The target is an Hpt (histidine phosphotransfer) domain-containing protein from Flavobacterium, and the sequence used here may be only one domain of it.

Target sequence: MKEIPNLEYINQLSKANLELKKRLITVLKTEFPNEVKIYETNMASYHYKEAAENVHKLKHKIALLGLEKGYDITRNFEEQLKKDRNESQGEFEKILINIKIFLDKL

The site is mostly helical. Tyr9, Leu13, Leu20, Leu24, Val27, Leu28 and Leu64 give it a hydrophobic surface, accompanied by acidic Glu19, Glu31 and Glu35, basic Arg23, Lys57 and Lys61, and His60. A loop contributes Lys15 and Asn17. The binder is a nanobody, numbered sequentially along its chain and not by an antibody scheme.

Starting design: EVQLVESGGGVVQPGGSLRLSCVASRIDDDINLRAWYRQTPGNQRDWLATILGDDTTSYADSVKGRFTVSRDNAKNTVYLQMNSLRPEDTALYYCRDELYRYWGQGTLVTVSS

Computed backbone of the complex, before any changes:
């Protein structure tokens, strides 16, 4: 069964307050691309320990969008980066692309 | 990991005020979503107020106009200002990081004559 980004948890957090939901989504649409840009800069410079901080923050946005398997992949990648390894980079970056597509359609 | 510590609870008379604090052990995420809940014995925790990183707030109808949530990012602290307190506000008050889903240990508020 393929996992897709969704708003189920965001809806729970918003408590049926539509204005709060809209603002939360707006903040997410702004912050996710910014964090991805910093992540890409750190990876391009081989600053893997710095990139692990970016991945840590992205991990929680991935969880916020309901991606449980994506969260596990991201946690593993974060731990790899702390050890100057990058085996899961491709898998992780596919998750980022899927999230970008989802957020662009909102 | 984020650890949350609530403080500021105590005993007050009806009509009184208290200010609760929730200190986080780490700098908040860029979303920075904090909430206050309360619990009376035998009941589930009731949501009271939420504050988003851009200072957007939302309140439960039961406390709107009496309670105010705010933040001081320099101290990694979120506050709950409680005014016009009533006996039914007696409860254990919790802070929660909604993004990380962590709870604090709670601080007790007792409103009685």
């Amino acid at each position: 069964m393929k996992e897709i980004p969704n708003l189920e948890y965001i809806n729970q957090l918003s408590k049926a307050n539509l204005e709060l939901k809209k603002r939360l989504i707006t903040v997410l649409k702004t912050e996710f691309p910014n964090e991805v840009k910093i992540y890409e800069t750190n990876m391009a410079s081989y600053h893997y320990k710095e990139a692990a901080e970016n991945v840590h923050k992205l991990k929680h946005k991935i969880a916020l969008l309901g991606l449980e398997k994506g969260y596990d992949i991201t946690r593993n990648f974060e731990e790899q980066l702390k050890k100057d390894r990058n085996e899961s980079q491709g898998e992780f970056e596919k998750i980022l692309i899927n999230i970008k597509i989802f957020l662009d359609k909102l | 990991e984020v650890q949350l510590v609530e403080s500021g609870g105590g005993v007050v008379q009806p009509g009184g005020s208290l200010r609760l604090s929730c200190v986080a052990s780490r700098i908040d995420d860029d979303i920075n979503l904090r909430a206050w809940y309360r619990q009376t014995p035998g009941n589930q925790r009731d949501w009271l107020a939420t504050i988003l990183g851009d200072d957007t707030t939302s309140y439960a109808d039961s406390v709107k106009g009496r309670f105010t949530v705010s933040r001081d990012n320099a101290k990694n602290t979120v506050y709950l200002q409680m005014n016009s307190l009533r006996p039914e506000d007696t409860a254990l008050y919790y802070c929660r990081d909604e993004l990380y889903r962590y709870w604090g240990q709670g601080t007790l508020v007792t409103v009685s004559s």

Initially, CDR1 lies against target Val27, Leu28, Glu31 and Lys61, while CDR2 covers Asn17, Leu20, Arg23 and Leu24, and CDR3 meets Tyr9, Leu13, His60 and Leu64. Each round edits the best design so far, called the parent. All structures and outcomes come from computation, and none has been measured experimentally.

## Round 1: D29M+L52W

Predicted binding is reduced after D29M+L52W. In the parent, binder Asp29 has no steady contact, whereas Leu52 in CDR2 rests on target Leu20, Arg23 and Leu24. The variant cannot be placed reliably on the target. Tryptophan may be too bulky for this patch, but its effect cannot be separated from that of the methionine.

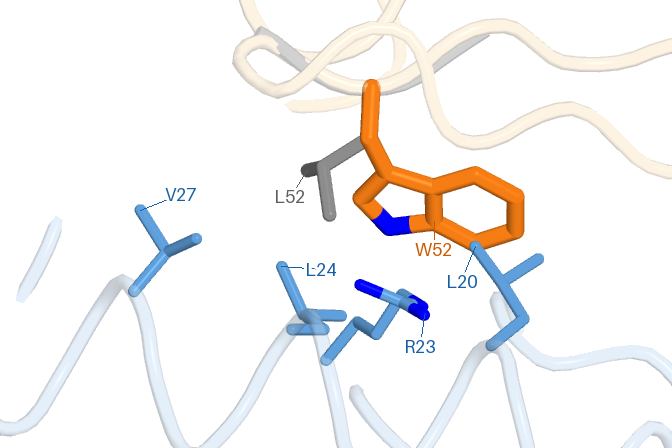
L52W, overlaid on the parent's pose, with the old side chain gray, the new one orange, and target Leu20, Arg23, Leu24 and Val27 blue. Throughout, dashed lines are the polar contacts of just the one model drawn; some don't hold up in repeat predictions, and the text doesn't count them.

## Round 2: D30Y

For the D30Y variant, the computed result is a loss relative to the parent. Binder Asp30 in CDR1 forms a salt bridge with target Lys61 but lies close to the like charges of Glu31 and Glu35. Tyrosine removes both attraction and repulsion, and no dependable binding mode emerges. A large aromatic ring perhaps fits poorly among these charged groups.

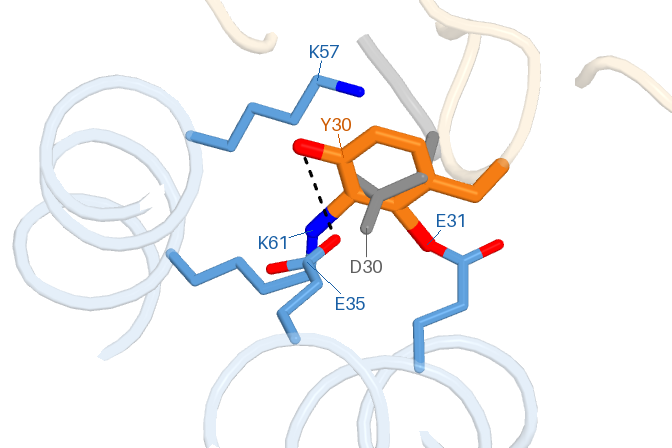
D30Y beside target Glu31, Glu35, Lys57 and Lys61.

## Round 3: L52R+D54P

The L52R+D54P edits reduce predicted affinity. Binder Leu52 sits on a largely hydrophobic patch, while Asp54 only grazes target Arg23. The variant's position is uncertain, so its contacts cannot be read. Arginine would bring a positive charge near Arg23, and proline could distort CDR2; either might be responsible.

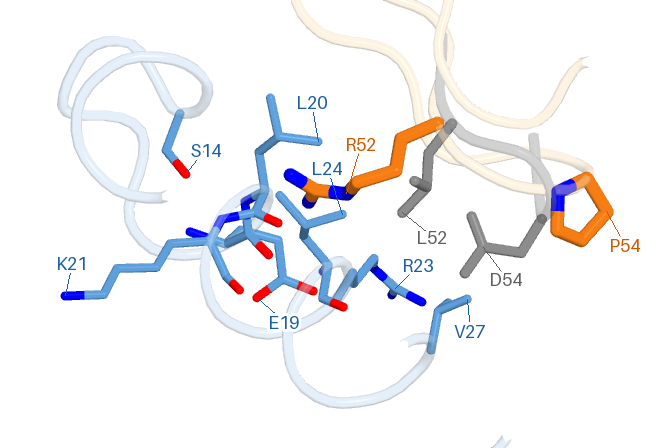
L52R+D54P, overlaid on the parent's pose, near target Glu19, Leu20, Arg23 and Leu24.

## Round 4: T50F

With T50F, the binder is expected to bind less tightly. The small Thr50 of CDR2 touches target Leu20, and with phenylalanine there the complex is no longer well defined. Although a ring suits leucine chemically, there may be too little room for one.

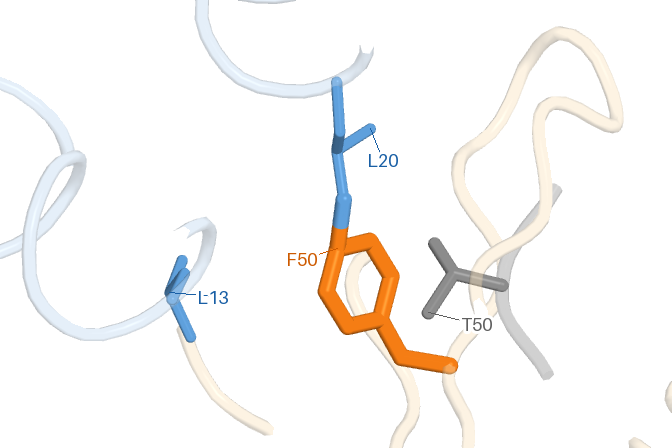
T50F with target Leu13 and Leu20.

## Round 5: L52F+T56V

Set against the parent, L52F+T56V is about equal in modelled binding. Binder Phe52 keeps the leucine's contacts and also reaches target Val27, while Val56 lies on Leu20 and Arg23 as threonine did. Binder Asp55 gains a salt bridge to Arg23, but Thr50 loses touch with Leu20. The patch appears to tolerate this hydrophobic pair without net benefit, and the starting design remains the parent.

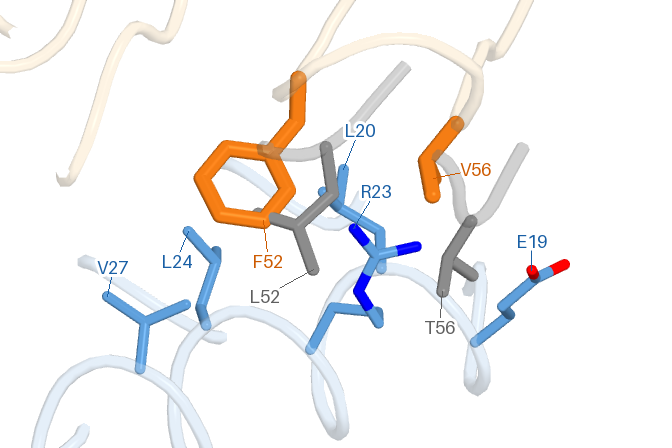
L52F+T56V against target Glu19, Leu20, Arg23, Leu24 and Val27.

## Round 6: T50E

After T50E, predicted binding is reduced. The edit replaces the binder threonine touching target Leu20 with a longer, charged side chain, and no reliable complex results. The cost of burying a carboxylate against leucine is a plausible cause.

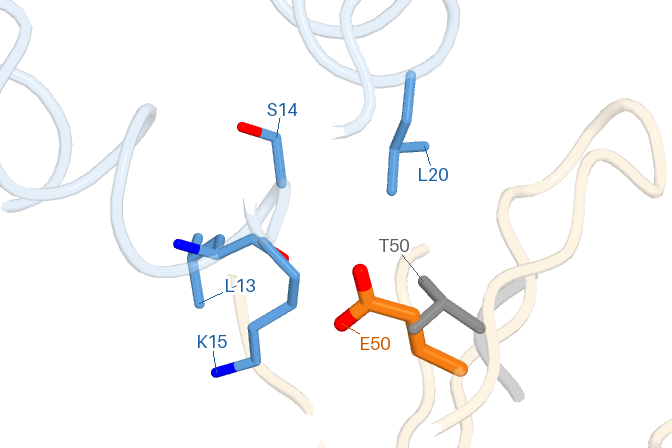
T50E near target Leu13, Ser14, Lys15 and Leu20.

## Round 7: D30K

The computed result for D30K is a gain over the parent. Binder Lys30 gives up the salt bridge to target Lys61, but stays against Glu31 and adds a backbone hydrogen bond to it. Replacing a negative charge with a positive one near Glu31 and Glu35 probably outweighs the lost bridge. Since tyrosine also removed the acid and fared worse, the replacement evidently matters. D30K is carried forward.

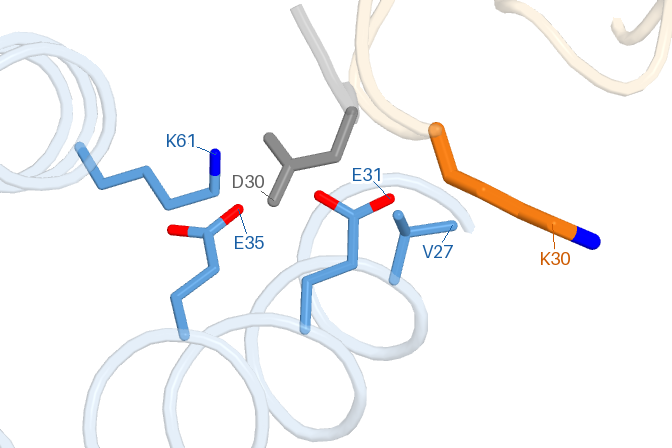
D30K among target Val27, Glu31, Glu35 and Lys61.

## Round 8: D54E+S58N

The D54E+S58N edits greatly enhance predicted affinity. In CDR2, Asn58 preserves the serine's packing and hydrogen bond with target Asn17 and adds a hydrogen bond to the backbone of Ser14. Binder Asp54, which in this parent forms a salt bridge with Arg23, becomes a glutamate with no stable partner. Elsewhere, binder Asp29 meets target Lys57, and binder Leu33 leaves Leu24.

The amide's ability to link two target residues is an attractive explanation, although this round does not isolate it. Both edits enter the parent.

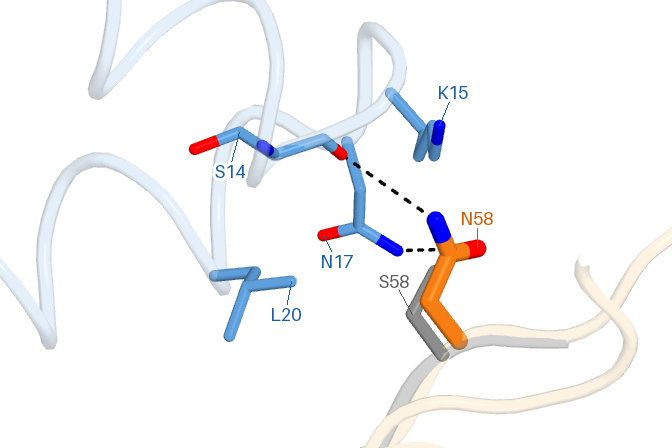
S58N with target Ser14, Lys15, Asn17 and Leu20.

## Round 9: D29K

With D29K, the binder is expected to bind far less tightly. Binder Asp29 now lies against target Lys57 and forms a salt bridge with Lys61, despite the nearby Glu35. The variant has no convincing placement, probably because the new lysine faces two others. The same charge reversal thus has opposite effects at adjacent CDR1 positions.

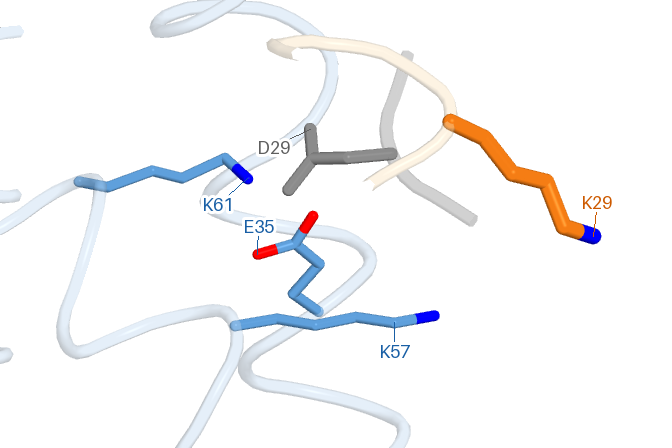
D29K beside target Glu35, Lys57 and Lys61.

## Round 10: Y100L

Compared with the parent, Y100L is far inferior in modelled binding. Leu100 in CDR3 still touches target His60, as tyrosine did, but binder Asp28 loses its backbone hydrogen bond to Lys57 and Asp29 loses its packing there. The tyrosine may therefore help to hold CDR1 in place.

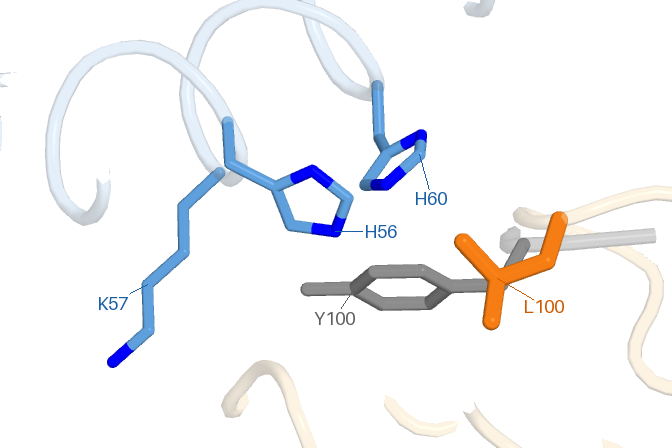
Y100L with target His56, Lys57 and His60.

## Round 11: N32D

Predicted binding improves after N32D. Neither asparagine nor aspartate at this CDR1 position touches the target consistently, so the contacts do not explain the gain. An effect on loop shape or longer-range electrostatics is possible. The edit is carried forward.

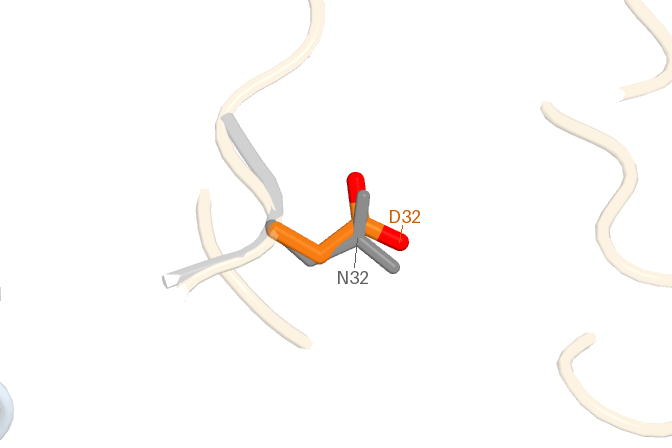
N32D, with no target residue close enough to be drawn.

## Round 12: T50N

For T50N, the computed result is a loss relative to the parent. Binder Asn50 trades packing on target Leu20 for a hydrogen bond to the backbone of Leu13. Binder Leu33 now reaches Leu20, and Glu98 gains a backbone hydrogen bond to Tyr9. These additions apparently fail to compensate for the threonine's fit, perhaps because an amide is costly to desolvate beside leucines.

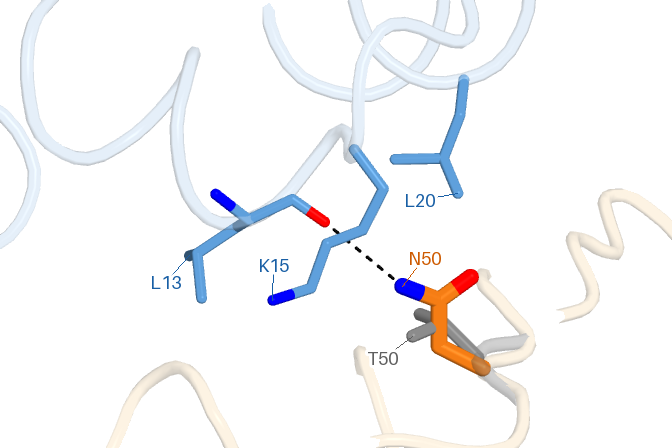
T50N near target Leu13, Lys15 and Leu20.

## Round 13: L52D+T56D

The L52D+T56D edits sharply reduce predicted affinity. In the parent, these CDR2 residues together cover target Glu19, Leu20, Arg23 and Leu24, and Thr56 hydrogen-bonds to Arg23. The variant finds no reliable binding mode. Any attraction to Arg23 is probably outweighed by lost hydrophobic packing and repulsion from Glu19, though each edit's share is unknown.

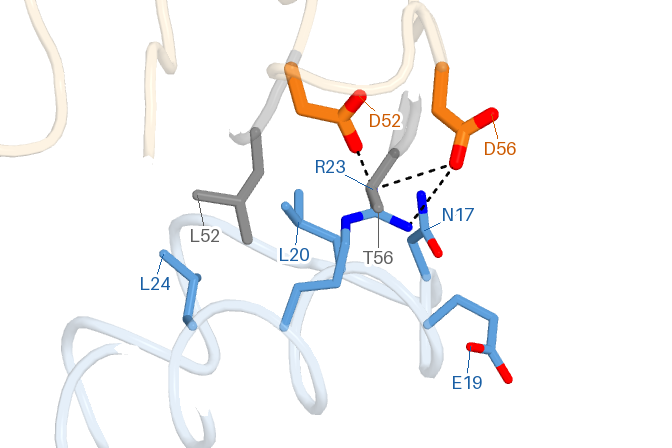
L52D+T56D facing target Asn17, Glu19, Leu20, Arg23 and Leu24.

## Round 14: Y100F

With Y100F, much weaker binding is expected. Binder Phe100 keeps the contact with target His60, yet Asp29 again leaves Lys57 and also moves away from Glu35. Only a hydroxyl has been removed, which suggests that the ring alone is insufficient. No direct hydrogen bond to the target accounts for this, so the hydroxyl's role may be indirect.

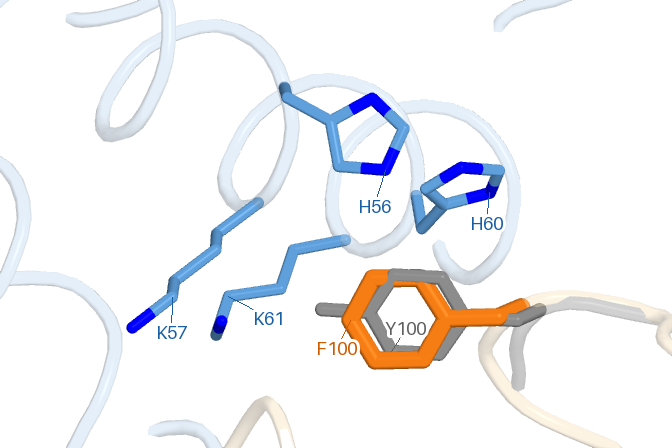
Y100F with target His56, Lys57, His60 and Lys61.

## Round 15: E98F

Against the parent, E98F proves far inferior in modelled binding. Glu98 in CDR3 rests on target Leu13, seemingly a good partner for phenylalanine, but the variant cannot be positioned with confidence. The ring may crowd the interface, or the glutamate may support the loop's conformation.

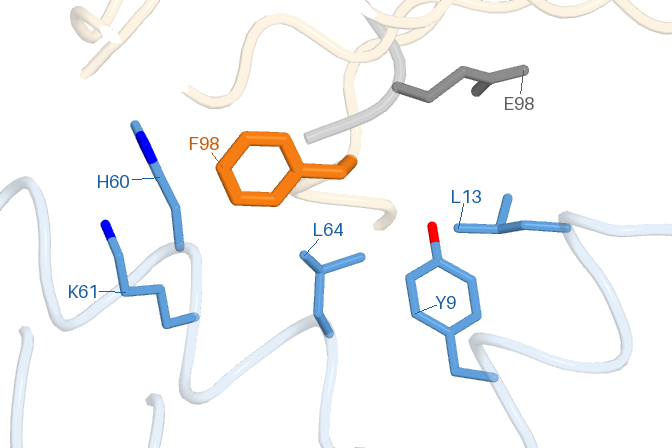
E98F among target Tyr9, Leu13, His60, Lys61 and Leu64.

## Round 16: Y100D+R101F

After Y100D+R101F, predicted binding is reduced. Binder Asp100 stays on target His60 and adds a salt bridge to Lys59 and hydrogen bonds to His60 and Tyr71. Phe101 contacts target Tyr9, Ala63 and Tyr71 but lacks the arginine's hydrogen bond to Tyr9. Binder Arg26 also engages target Glu53 and His56, and Ile31 reaches Leu64.

Against these gains, binder Asp28 and Asp29 both lose hold of Lys57. Contact with this lysine diminishes in every variant that replaces Tyr100 and may matter more than the additions, although the two edits are not tested separately.

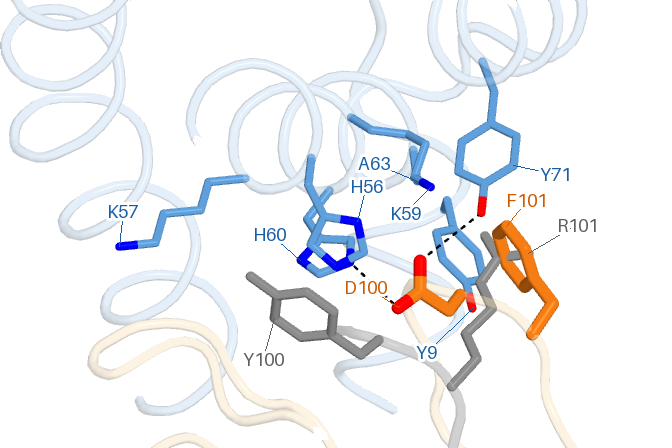
Y100D+R101F near target Tyr9, Lys57, Lys59, His60, Ala63 and Tyr71.

## Round 17: N58G

The computed result for N58G is a large loss relative to the parent. Binder Gly58 only brushes target Asn17, and the hydrogen bonds to Asn17 and the Ser14 backbone disappear. A new backbone hydrogen bond from binder Glu98 to Tyr9 does not make up the difference. This supports an anchoring role for the asparagine, though glycine may also loosen the backbone.

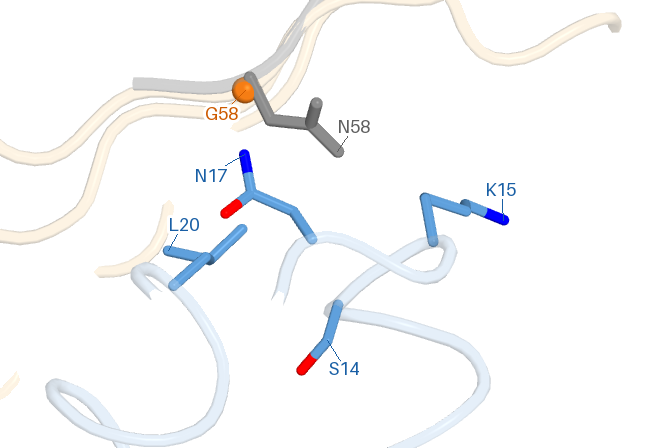
N58G with target Ser14, Lys15, Asn17 and Leu20.

## Round 18: R101G

The R101G edit greatly reduces predicted affinity. Arg101 in CDR3 lies against target Tyr9 and hydrogen-bonds to it, whereas glycine makes no lasting contact. Binder Asp29 also loses its packing on Lys57. The long side chain probably secures this part of the interface.

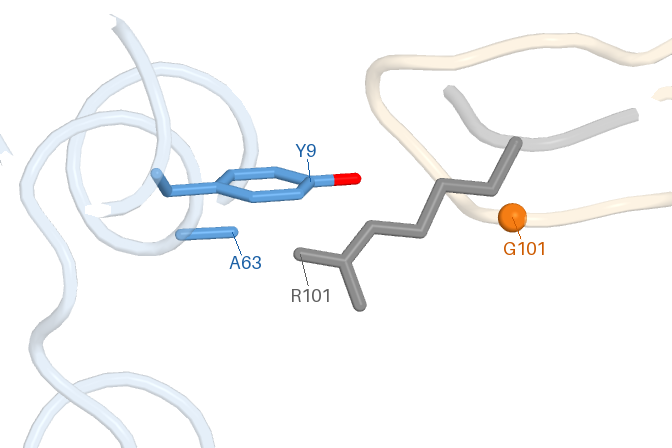
R101G beside target Tyr9 and Ala63.

## The resulting design

The best design carries D30K+N32D+D54E+S58N. It is predicted to bind far better than the starting design, and its interface is modelled with confidence.

Final design: EVQLVESGGGVVQPGGSLRLSCVASRIDDKIDLRAWYRQTPGNQRDWLATILGEDTTNYADSVKGRFTVSRDNAKNTVYLQMNSLRPEDTALYYCRDELYRYWGQGTLVTVSS

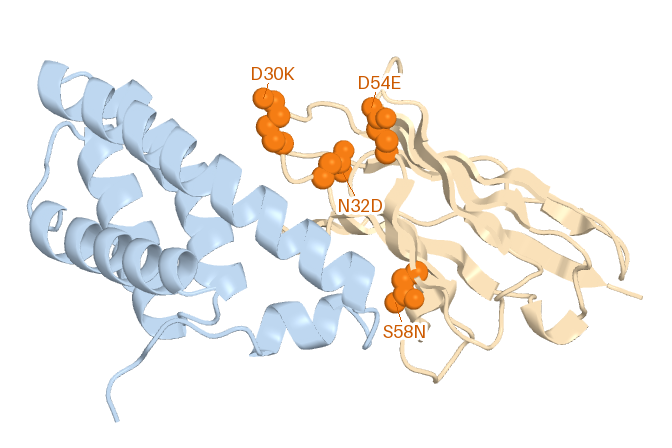
The final complex, with the target pale blue, the binder pale orange and the side chains changed by D30K+N32D+D54E+S58N as orange spheres.

In CDR1, the predictions favor charges matched to their immediate neighbors: Asp29 by target Lys57 and Lys61, and Lys30 by Glu31. Binder Ile31 supplies hydrophobic contact with Val27 and Leu28, while Asp32 is preferred for reasons the contacts do not reveal.

In CDR2, they favor a compact threonine at position 50, a hydrophobic residue at 52 and an uncharged one at 56 over the target's Leu20, Arg23 and Leu24 patch, with binder Asp55 pairing with Arg23. Asn58 links target Ser14 and Asn17, while the separate value of Glu54 is unknown. In CDR3, they favor keeping Glu98 on target Leu13, Tyr100 with its hydroxyl at His60, and Arg101 on Tyr9, alongside the untested Leu99 on His60 and Leu64.

The predictions disfavor added charge over the leucine patch, aromatic bulk at binder positions 30, 50 and 98, lysine at 29, and removal of the side chains at 58 and 101. They also caution against gaining contacts at the expense of CDR1's hold on target Lys57.